Designing a minibinder against a MaoC-like domain-containing protein

The target is a MaoC-like domain-containing protein from Actinomycetota, possibly a single domain of it, with this sequence: MTAQVAYADVEPGTELPSRSFPVDRARLVRYAGASGDFNPIHWNERFAKDVGLPDVIAHGMFTMAEAARVVTDWTGDPGALVEYGVRFTKPVVVPDDEEGAVIEVAAKVAKKLDDEERTVQIDLTVTSAGTKVLGMSRAVVRLA

The starting design is a 77-residue minibinder: RHLIITIELGGGPYIRFKFDNADISFVFRRLSRLFAPIDDIPLSNEEREARLRAASKRLNASFRKTDDGIIVIEFDD

Every structure and outcome here is a computed prediction, and none has been tested by experiment.

1. We begin with I4R/I24G, which is expected to reduce affinity greatly, so the starting design remains the running best. The binder's Ile4, in its first strand, makes backbone hydrogen bonds with the target's Val82 and Tyr84, and Ile24, in its first helix, rests against the target's Leu81. Neither replacement keeps a stable contact. The binder shifts, its Leu3 and Ile5 lose their partners, and its Pro13 and Tyr14 meet the target strand instead. Glycine removes a hydrophobic side chain and tends to destabilize helices, but we cannot separate its effect from the arginine's.

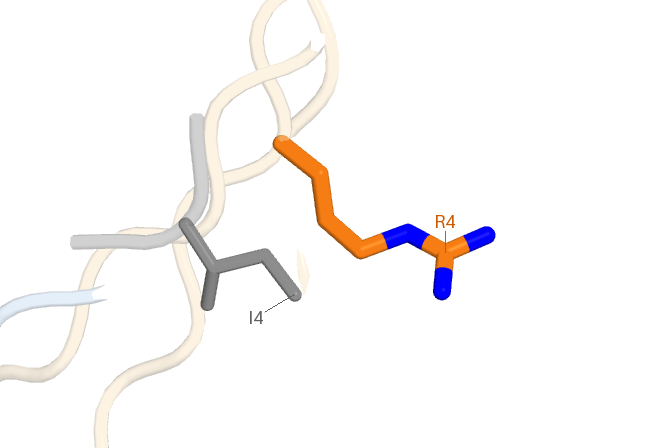
I4R, with the old binder laid onto the new pose, the old side chain in gray and the new in orange; target residues, blue in these close-ups, are too distant to be drawn here. Only one of the repeated predictions is pictured each time, with dashes for its possible hydrogen bonds; a bond that most other predictions lack is treated as absent in the text.

2. With F28W/D39N, predicted binding is essentially unchanged, and we keep the starting design. The binder's Phe28, in the first helix, lies against the target's Met61, Met64, Ala65 and Tyr84. Tryptophan covers these and also reaches Ala68, so this hydrophobic patch seems to have room for a bigger ring. The binder's loop residue Asp39 sits near a like charge, the target's Asp37. Asparagine hydrogen-bonds to that aspartate and to the target's Asn39, but gives up a bond to His42, which may offset the gains.

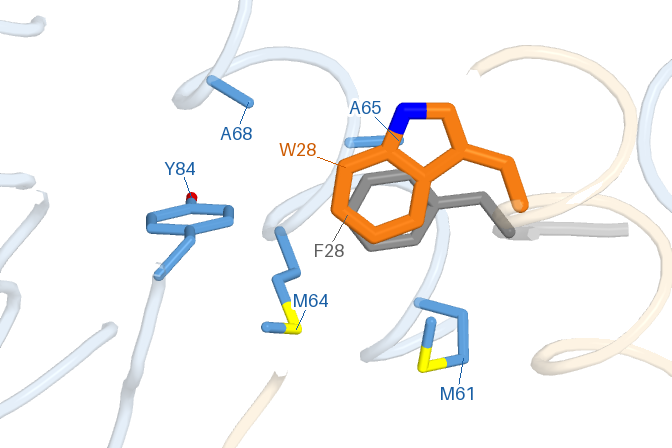
F28W, shown with the target's Met61, Met64, Ala65, Ala68 and Tyr84.

3. F28I/F35T is predicted to diminish binding and is set aside. Both changes take an aromatic ring off the binder's first helix. Of the target residues that met Phe28, isoleucine touches only Ala65. Phe35 lay against the target's Met61 and Phe88, whereas threonine finds no lasting partner. The pose shifts, and the binder's Leu3 and Ile4 lose contacts with the target. Probably these shorter, branched side chains cannot fill the space the rings occupied, though either change could be mainly responsible.

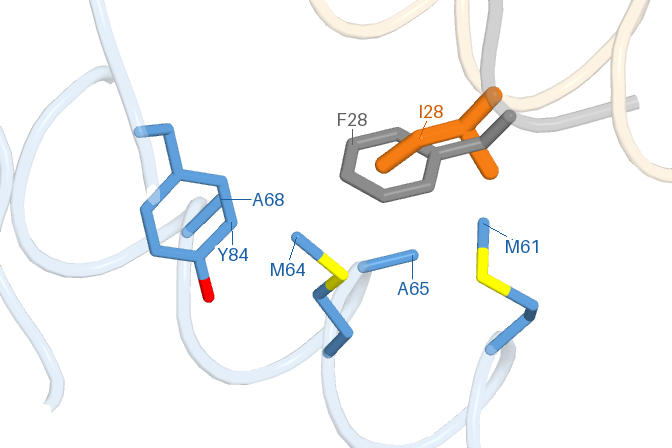
F28I, shown with the target's Met61, Met64, Ala65, Ala68 and Tyr84.

4. Next, L3D/L31E is computed to be strongly unfavorable, and we drop it. The binder's Leu3, in the first strand, had been lying against the target's Leu81 and Val82, and Leu31, in the first helix, against Met61. The variant cannot be placed on the target with any confidence, so we have no new contacts to read. A likely explanation is the cost of burying carboxylates against nonpolar side chains, with nothing to balance their charge.

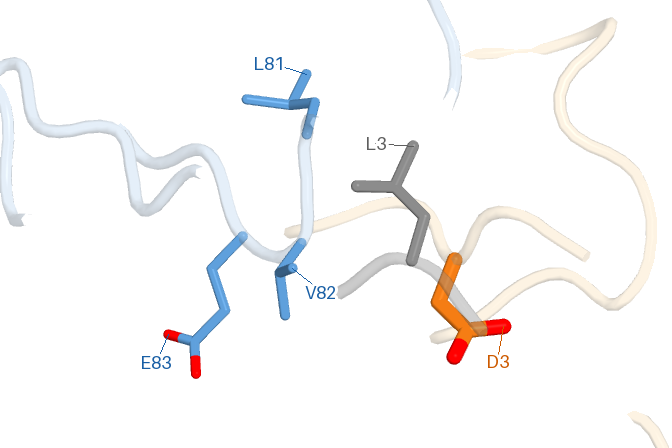
L3D, with the variant laid onto the earlier design's pose, beside the target's Leu81, Val82 and Glu83.

5. I24L is expected to enhance affinity, and this variant becomes the running best. Leucine keeps the contact with the target's Leu81 and adds Pro78. Elsewhere, the binder's Phe28 now reaches the target's Ala68, and its Arg1 hydrogen-bonds to the backbone of Gly79. Because this is a lone change, we can give it the credit. Leucine is the same size as isoleucine but branches farther from the backbone, which plausibly suits both the helix and this nonpolar corner of the target.

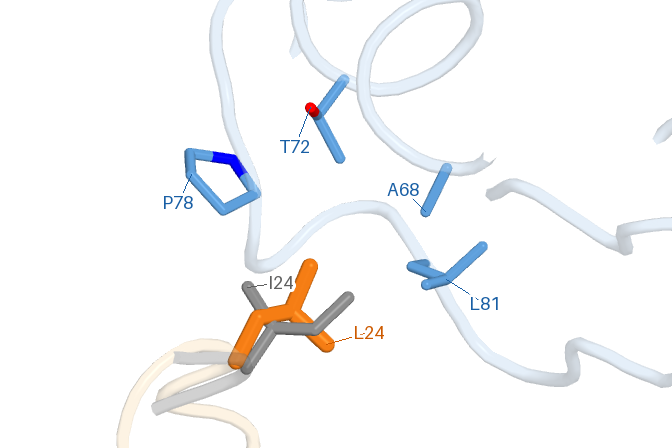
I24L, shown with the target's Ala68, Thr72, Pro78 and Leu81.

6. With I7V/F35G, the modelled interaction gets much weaker, so we stay with the I24L design. In the binder's first strand, valine keeps Ile7's contacts with the target's Met64 and Phe88. Glycine at 35, however, loses Met61 and Phe88 and only grazes Asp37. The binder's Ile38 now meets Met61, while its Ala36 and Asp40 lose contacts. The missing ring, together with a more flexible helix, looks like the larger cause, although neither change is tested alone.

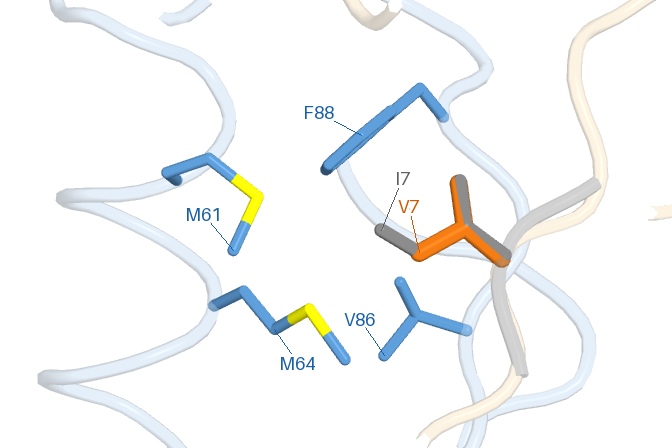
I7V, shown with the target's Met61, Met64, Val86 and Phe88.

7. The I4M/R33N variant is predicted to bind more weakly and is not kept. The binder's Met4 preserves the backbone bonds to the target's Val82 and Tyr84 and adds contact with Glu83. In the helix, Asn33 only brushes the target's Ser35, as the arginine did. Elsewhere, the binder's Asp39 gains a bond to His42, but hydrogen bonds to the backbone of the target's Gly79 and Gly60 disappear. The contacts at the changed positions do not explain the decline.

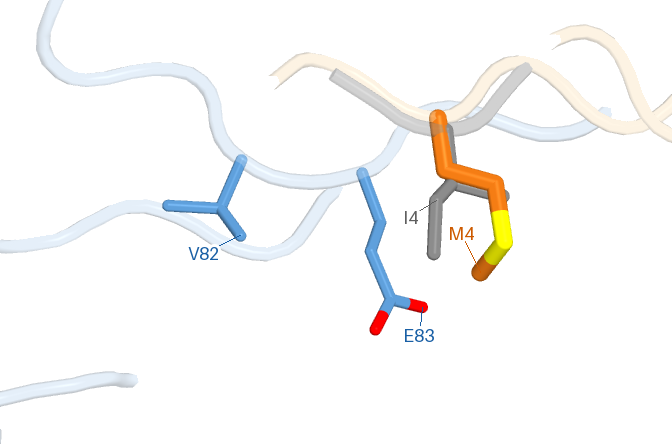
I4M, shown with the target's Val82 and Glu83.

8. S32T/I41L is computed to be unfavorable, and the running best stands. The binder's Ser32, in the first helix, hydrogen-bonds to the target's Tyr31 and touches Ser35. Threonine does both, and also presses against Tyr31, Asp37 and Met61. In the following loop, Leu41 loses the isoleucine's faint contact with the target's Asn39. Meanwhile the binder's Leu24 loses Pro78 and its Phe28 loses Ala68. Perhaps the extra methyl group nudges the helix out of place; in any case, more local contact need not mean a better design.

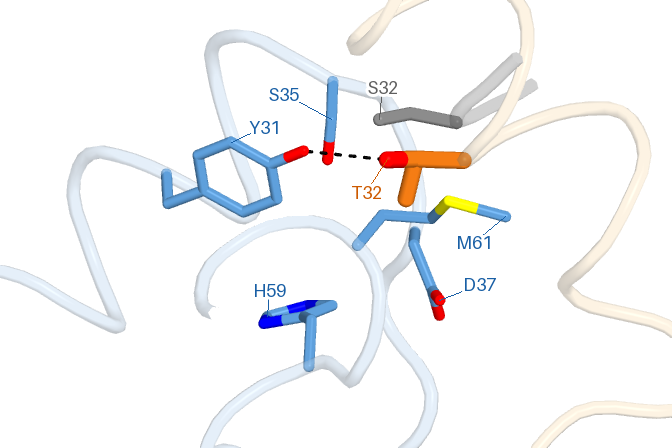
S32T, shown with the target's Tyr31, Ser35, Asp37, His59 and Met61.

9. G10M/I41L is predicted to boost binding, and we carry both changes forward in a new running best. The binder's Gly10, in the loop just past the first strand, hardly reached the target's Phe88. Methionine supplies a side chain that lies against Arg87 and Thr89, extending the interface. The binder's Leu41 only skims the target's Asn39 and Ile41. Other contacts are traded, with the binder's Asp39 gaining His42 and its Phe35 losing Phe88. Methionine is the likelier source of the gain, given how little the leucine touches, but it is not isolated here.

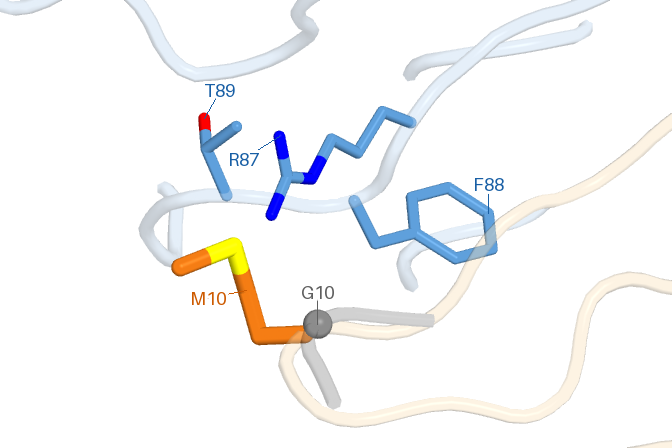
G10M, shown with the target's Arg87, Phe88 and Thr89.

10. M10R leaves predicted affinity about where it was, and we retain methionine. Arginine gives up the close fit against the target's Arg87 and Thr89 and instead hydrogen-bonds to the backbone of Thr89. The two kinds of contact appear to be worth about the same, which suggests that this binder position accepts a long side chain, whether nonpolar or charged.

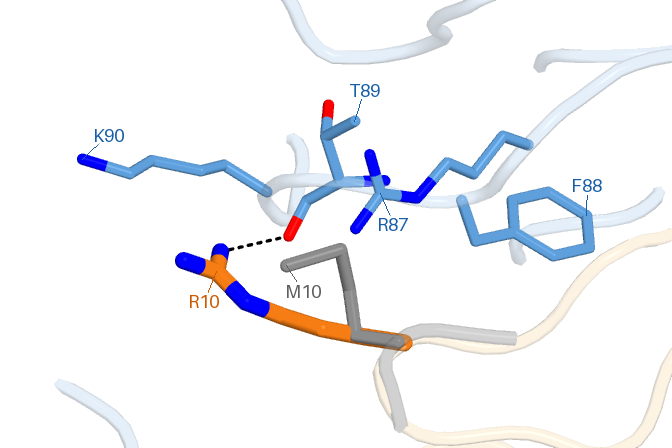
M10R, shown with the target's Arg87, Phe88, Thr89 and Lys90.

11. A22L/S32N is computed to be roughly neutral and is not carried forward. The binder's loop residue Ala22 had no regular partner, and leucine only just reaches the target's Gly79. Asn32 keeps the serine's hydrogen bond to the target's Tyr31 and its contacts with Ser35 and Met61, while leaning more closely on Tyr31. Since asparagine is tolerated, size alone is unlikely to explain the threonine variant; branching next to the helix backbone may matter more.

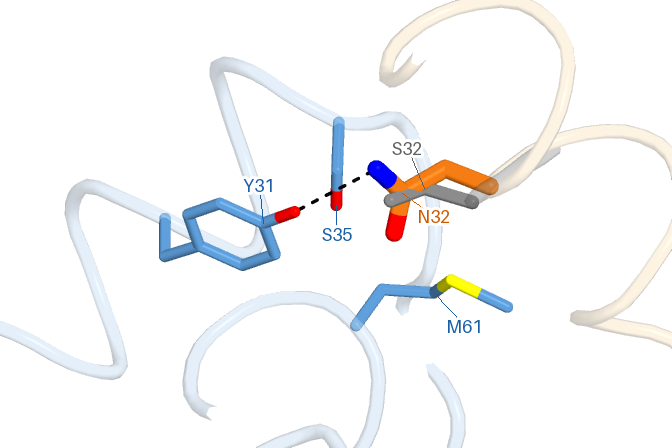
S32N, shown with the target's Tyr31, Ser35 and Met61.

12. I7W/L24Y is expected to reduce affinity sharply, and we discard it. The binder's Ile7 was nestled among the target's Met61, Met64 and Phe88, but tryptophan holds none of them. Tyr24 keeps Pro78 and Leu81 and adds Ala68 and Thr72, yet the pose shifts. The binder's Leu3 and Ile4 lose contacts, and its Tyr14 meets the target strand instead. We might infer that tryptophan is too bulky for the space at position 7, although the tyrosine could also be displacing the binder.

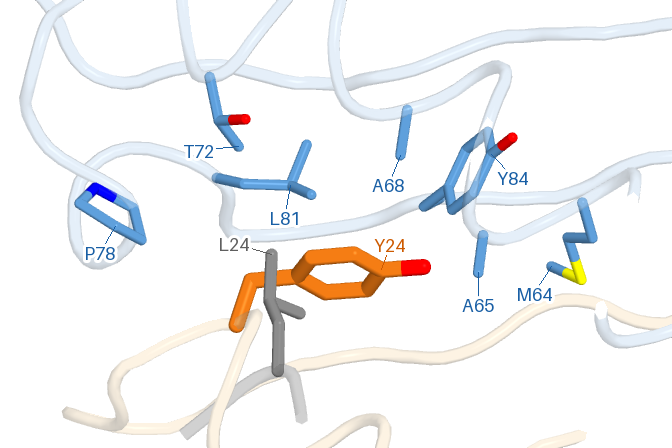
L24Y, shown with target residues including Ala68, Thr72, Pro78 and Leu81.

13. With R29E/D39A, the modelled interaction is about as strong as before, so the running best is unchanged. The binder's Arg29, in the first helix, only brushed the target's Ala34 and Ser35, and glutamate makes no persistent contact. Alanine at 39 removes the like charge near the target's Asp37, but also the hydrogen bond to His42 and the contact with Ile41. The relief and the loss may roughly cancel.

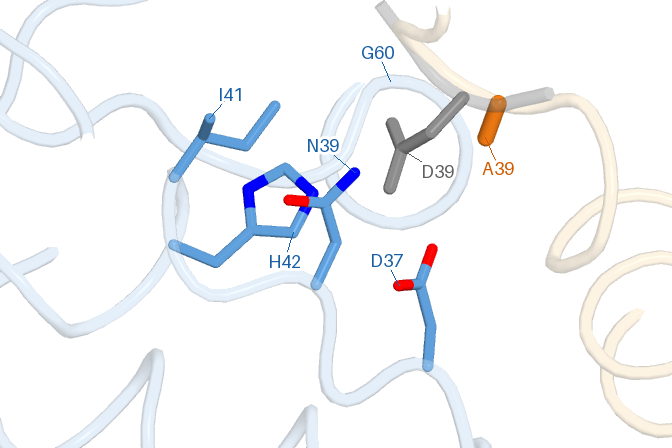
D39A, shown with the target's Asp37, Asn39, Ile41, His42 and Gly60.

14. F35Y makes no clear difference to predicted binding, and phenylalanine stays. Tyrosine keeps the target's Met61 and regains Phe88, while the binder's Asp39 picks up bonds to the backbone of Gly60 and Met61. Against that, the binder's Ile7 loses Met61 and its Leu24 loses Pro78. Set beside the threonine and glycine variants, this suggests that the ring is what counts at position 35, and that a hydroxyl on it is acceptable.

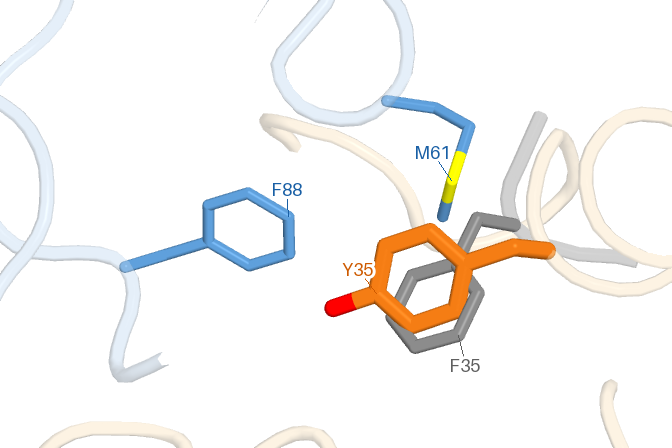
F35Y, shown with the target's Met61 and Phe88.

15. R33E is predicted to bind about as tightly as the running best, which we keep. Arginine and glutamate alike make only glancing contact with the target's Ser35. Reversing the charge has little effect, so this helix position appears peripheral. That points toward Met4 as the trouble in the I4M/R33N variant, although asparagine's poor helix propensity remains a possible cause.

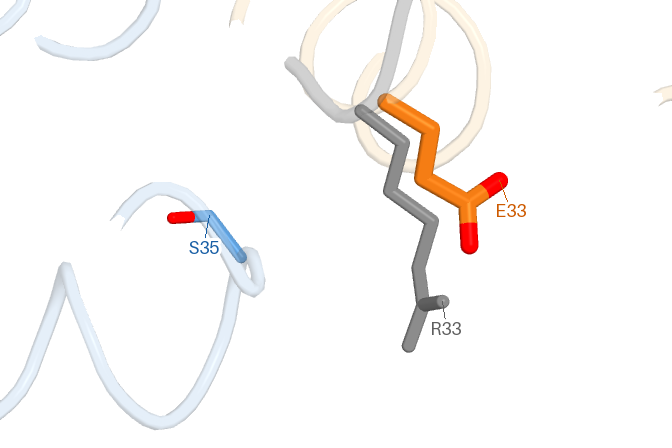
R33E, shown with the target's Ser35.

16. F28W/D39S is predicted to bind more tightly, and it becomes the running best. Tryptophan keeps the target's Met64, Ala65, Ala68 and Tyr84 and adds Met61. Serine removes the repulsion from the target's Asp37, hydrogen-bonds to both Asp37 and His42, and touches Asn39. The binder's Asp40 gains contact with His42 and a bond to the backbone of Gly60, though its Ser32 loses the bond to Tyr31. Unlike asparagine or alanine, serine relieves the charge conflict while keeping the His42 bond, which may be why this pairing helps. But the earlier tryptophan variant had a different background, so we cannot divide the credit.

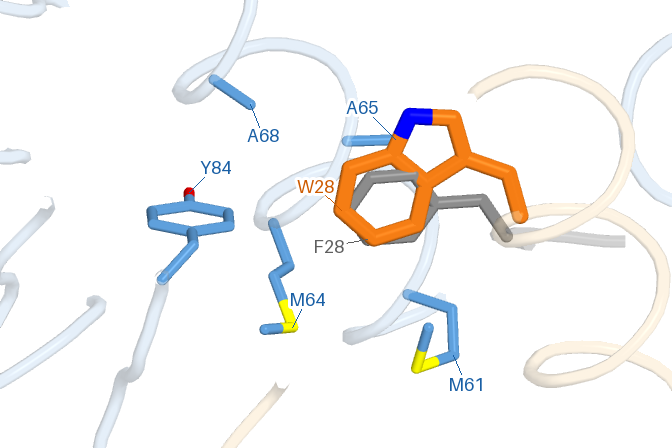
F28W, shown with the target's Met61, Met64, Ala65, Ala68 and Tyr84.

The best design overall carries G10M/I24L/F28W/D39S/I41L. It is predicted to bind far more tightly than the starting design, with a confidently modelled interface, and this is its sequence: RHLIITIELMGGPYIRFKFDNADLSFVWRRLSRLFAPISDLPLSNEEREARLRAASKRLNASFRKTDDGIIVIEFDD

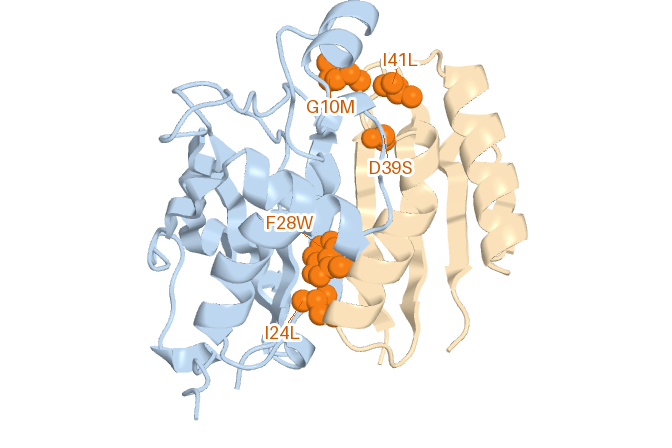
The whole final complex, with the target in pale blue, the binder in pale orange and the side chains that differ from the start as orange spheres.

So what does this target want? The predictions favor a binder strand that pairs with the target strand from Val82 to Phe88, through the backbone of binder residues 4, 6 and 8. Along it, the binder's Leu3, Ile5, Ile7 and Leu9 provide nonpolar contacts, and Glu8 forms a salt bridge with the target's Arg87. Just beyond, position 10 does well with a long side chain, methionine or arginine, that reaches the target's Thr89.

On the binder's helix, the predictions favor leucine at 24, against the target's Pro78 and Leu81, and a large aromatic ring at 28, over Met61, Met64, Ala65, Ala68 and Tyr84. Leu31 and phenylalanine or tyrosine at 35 cover the target's Met61. Position 32 accepts serine or asparagine, while 29 and 33 tolerate charge reversal. In the following loop, the favored design has a small, uncharged hydrogen-bonding residue at 39, serine, between the target's Asp37 and His42, with the binder's Asp40 bonding to His42 and Gly60.

The predictions argue against acidic residues at binder positions 3 and 31, loss of the rings at 28 and 35, glycine in the helix, a bulky ring at 7, threonine at 32, and replacing Ile4 with arginine or methionine. These warnings all come from paired changes, so they apply most firmly to the combinations tried.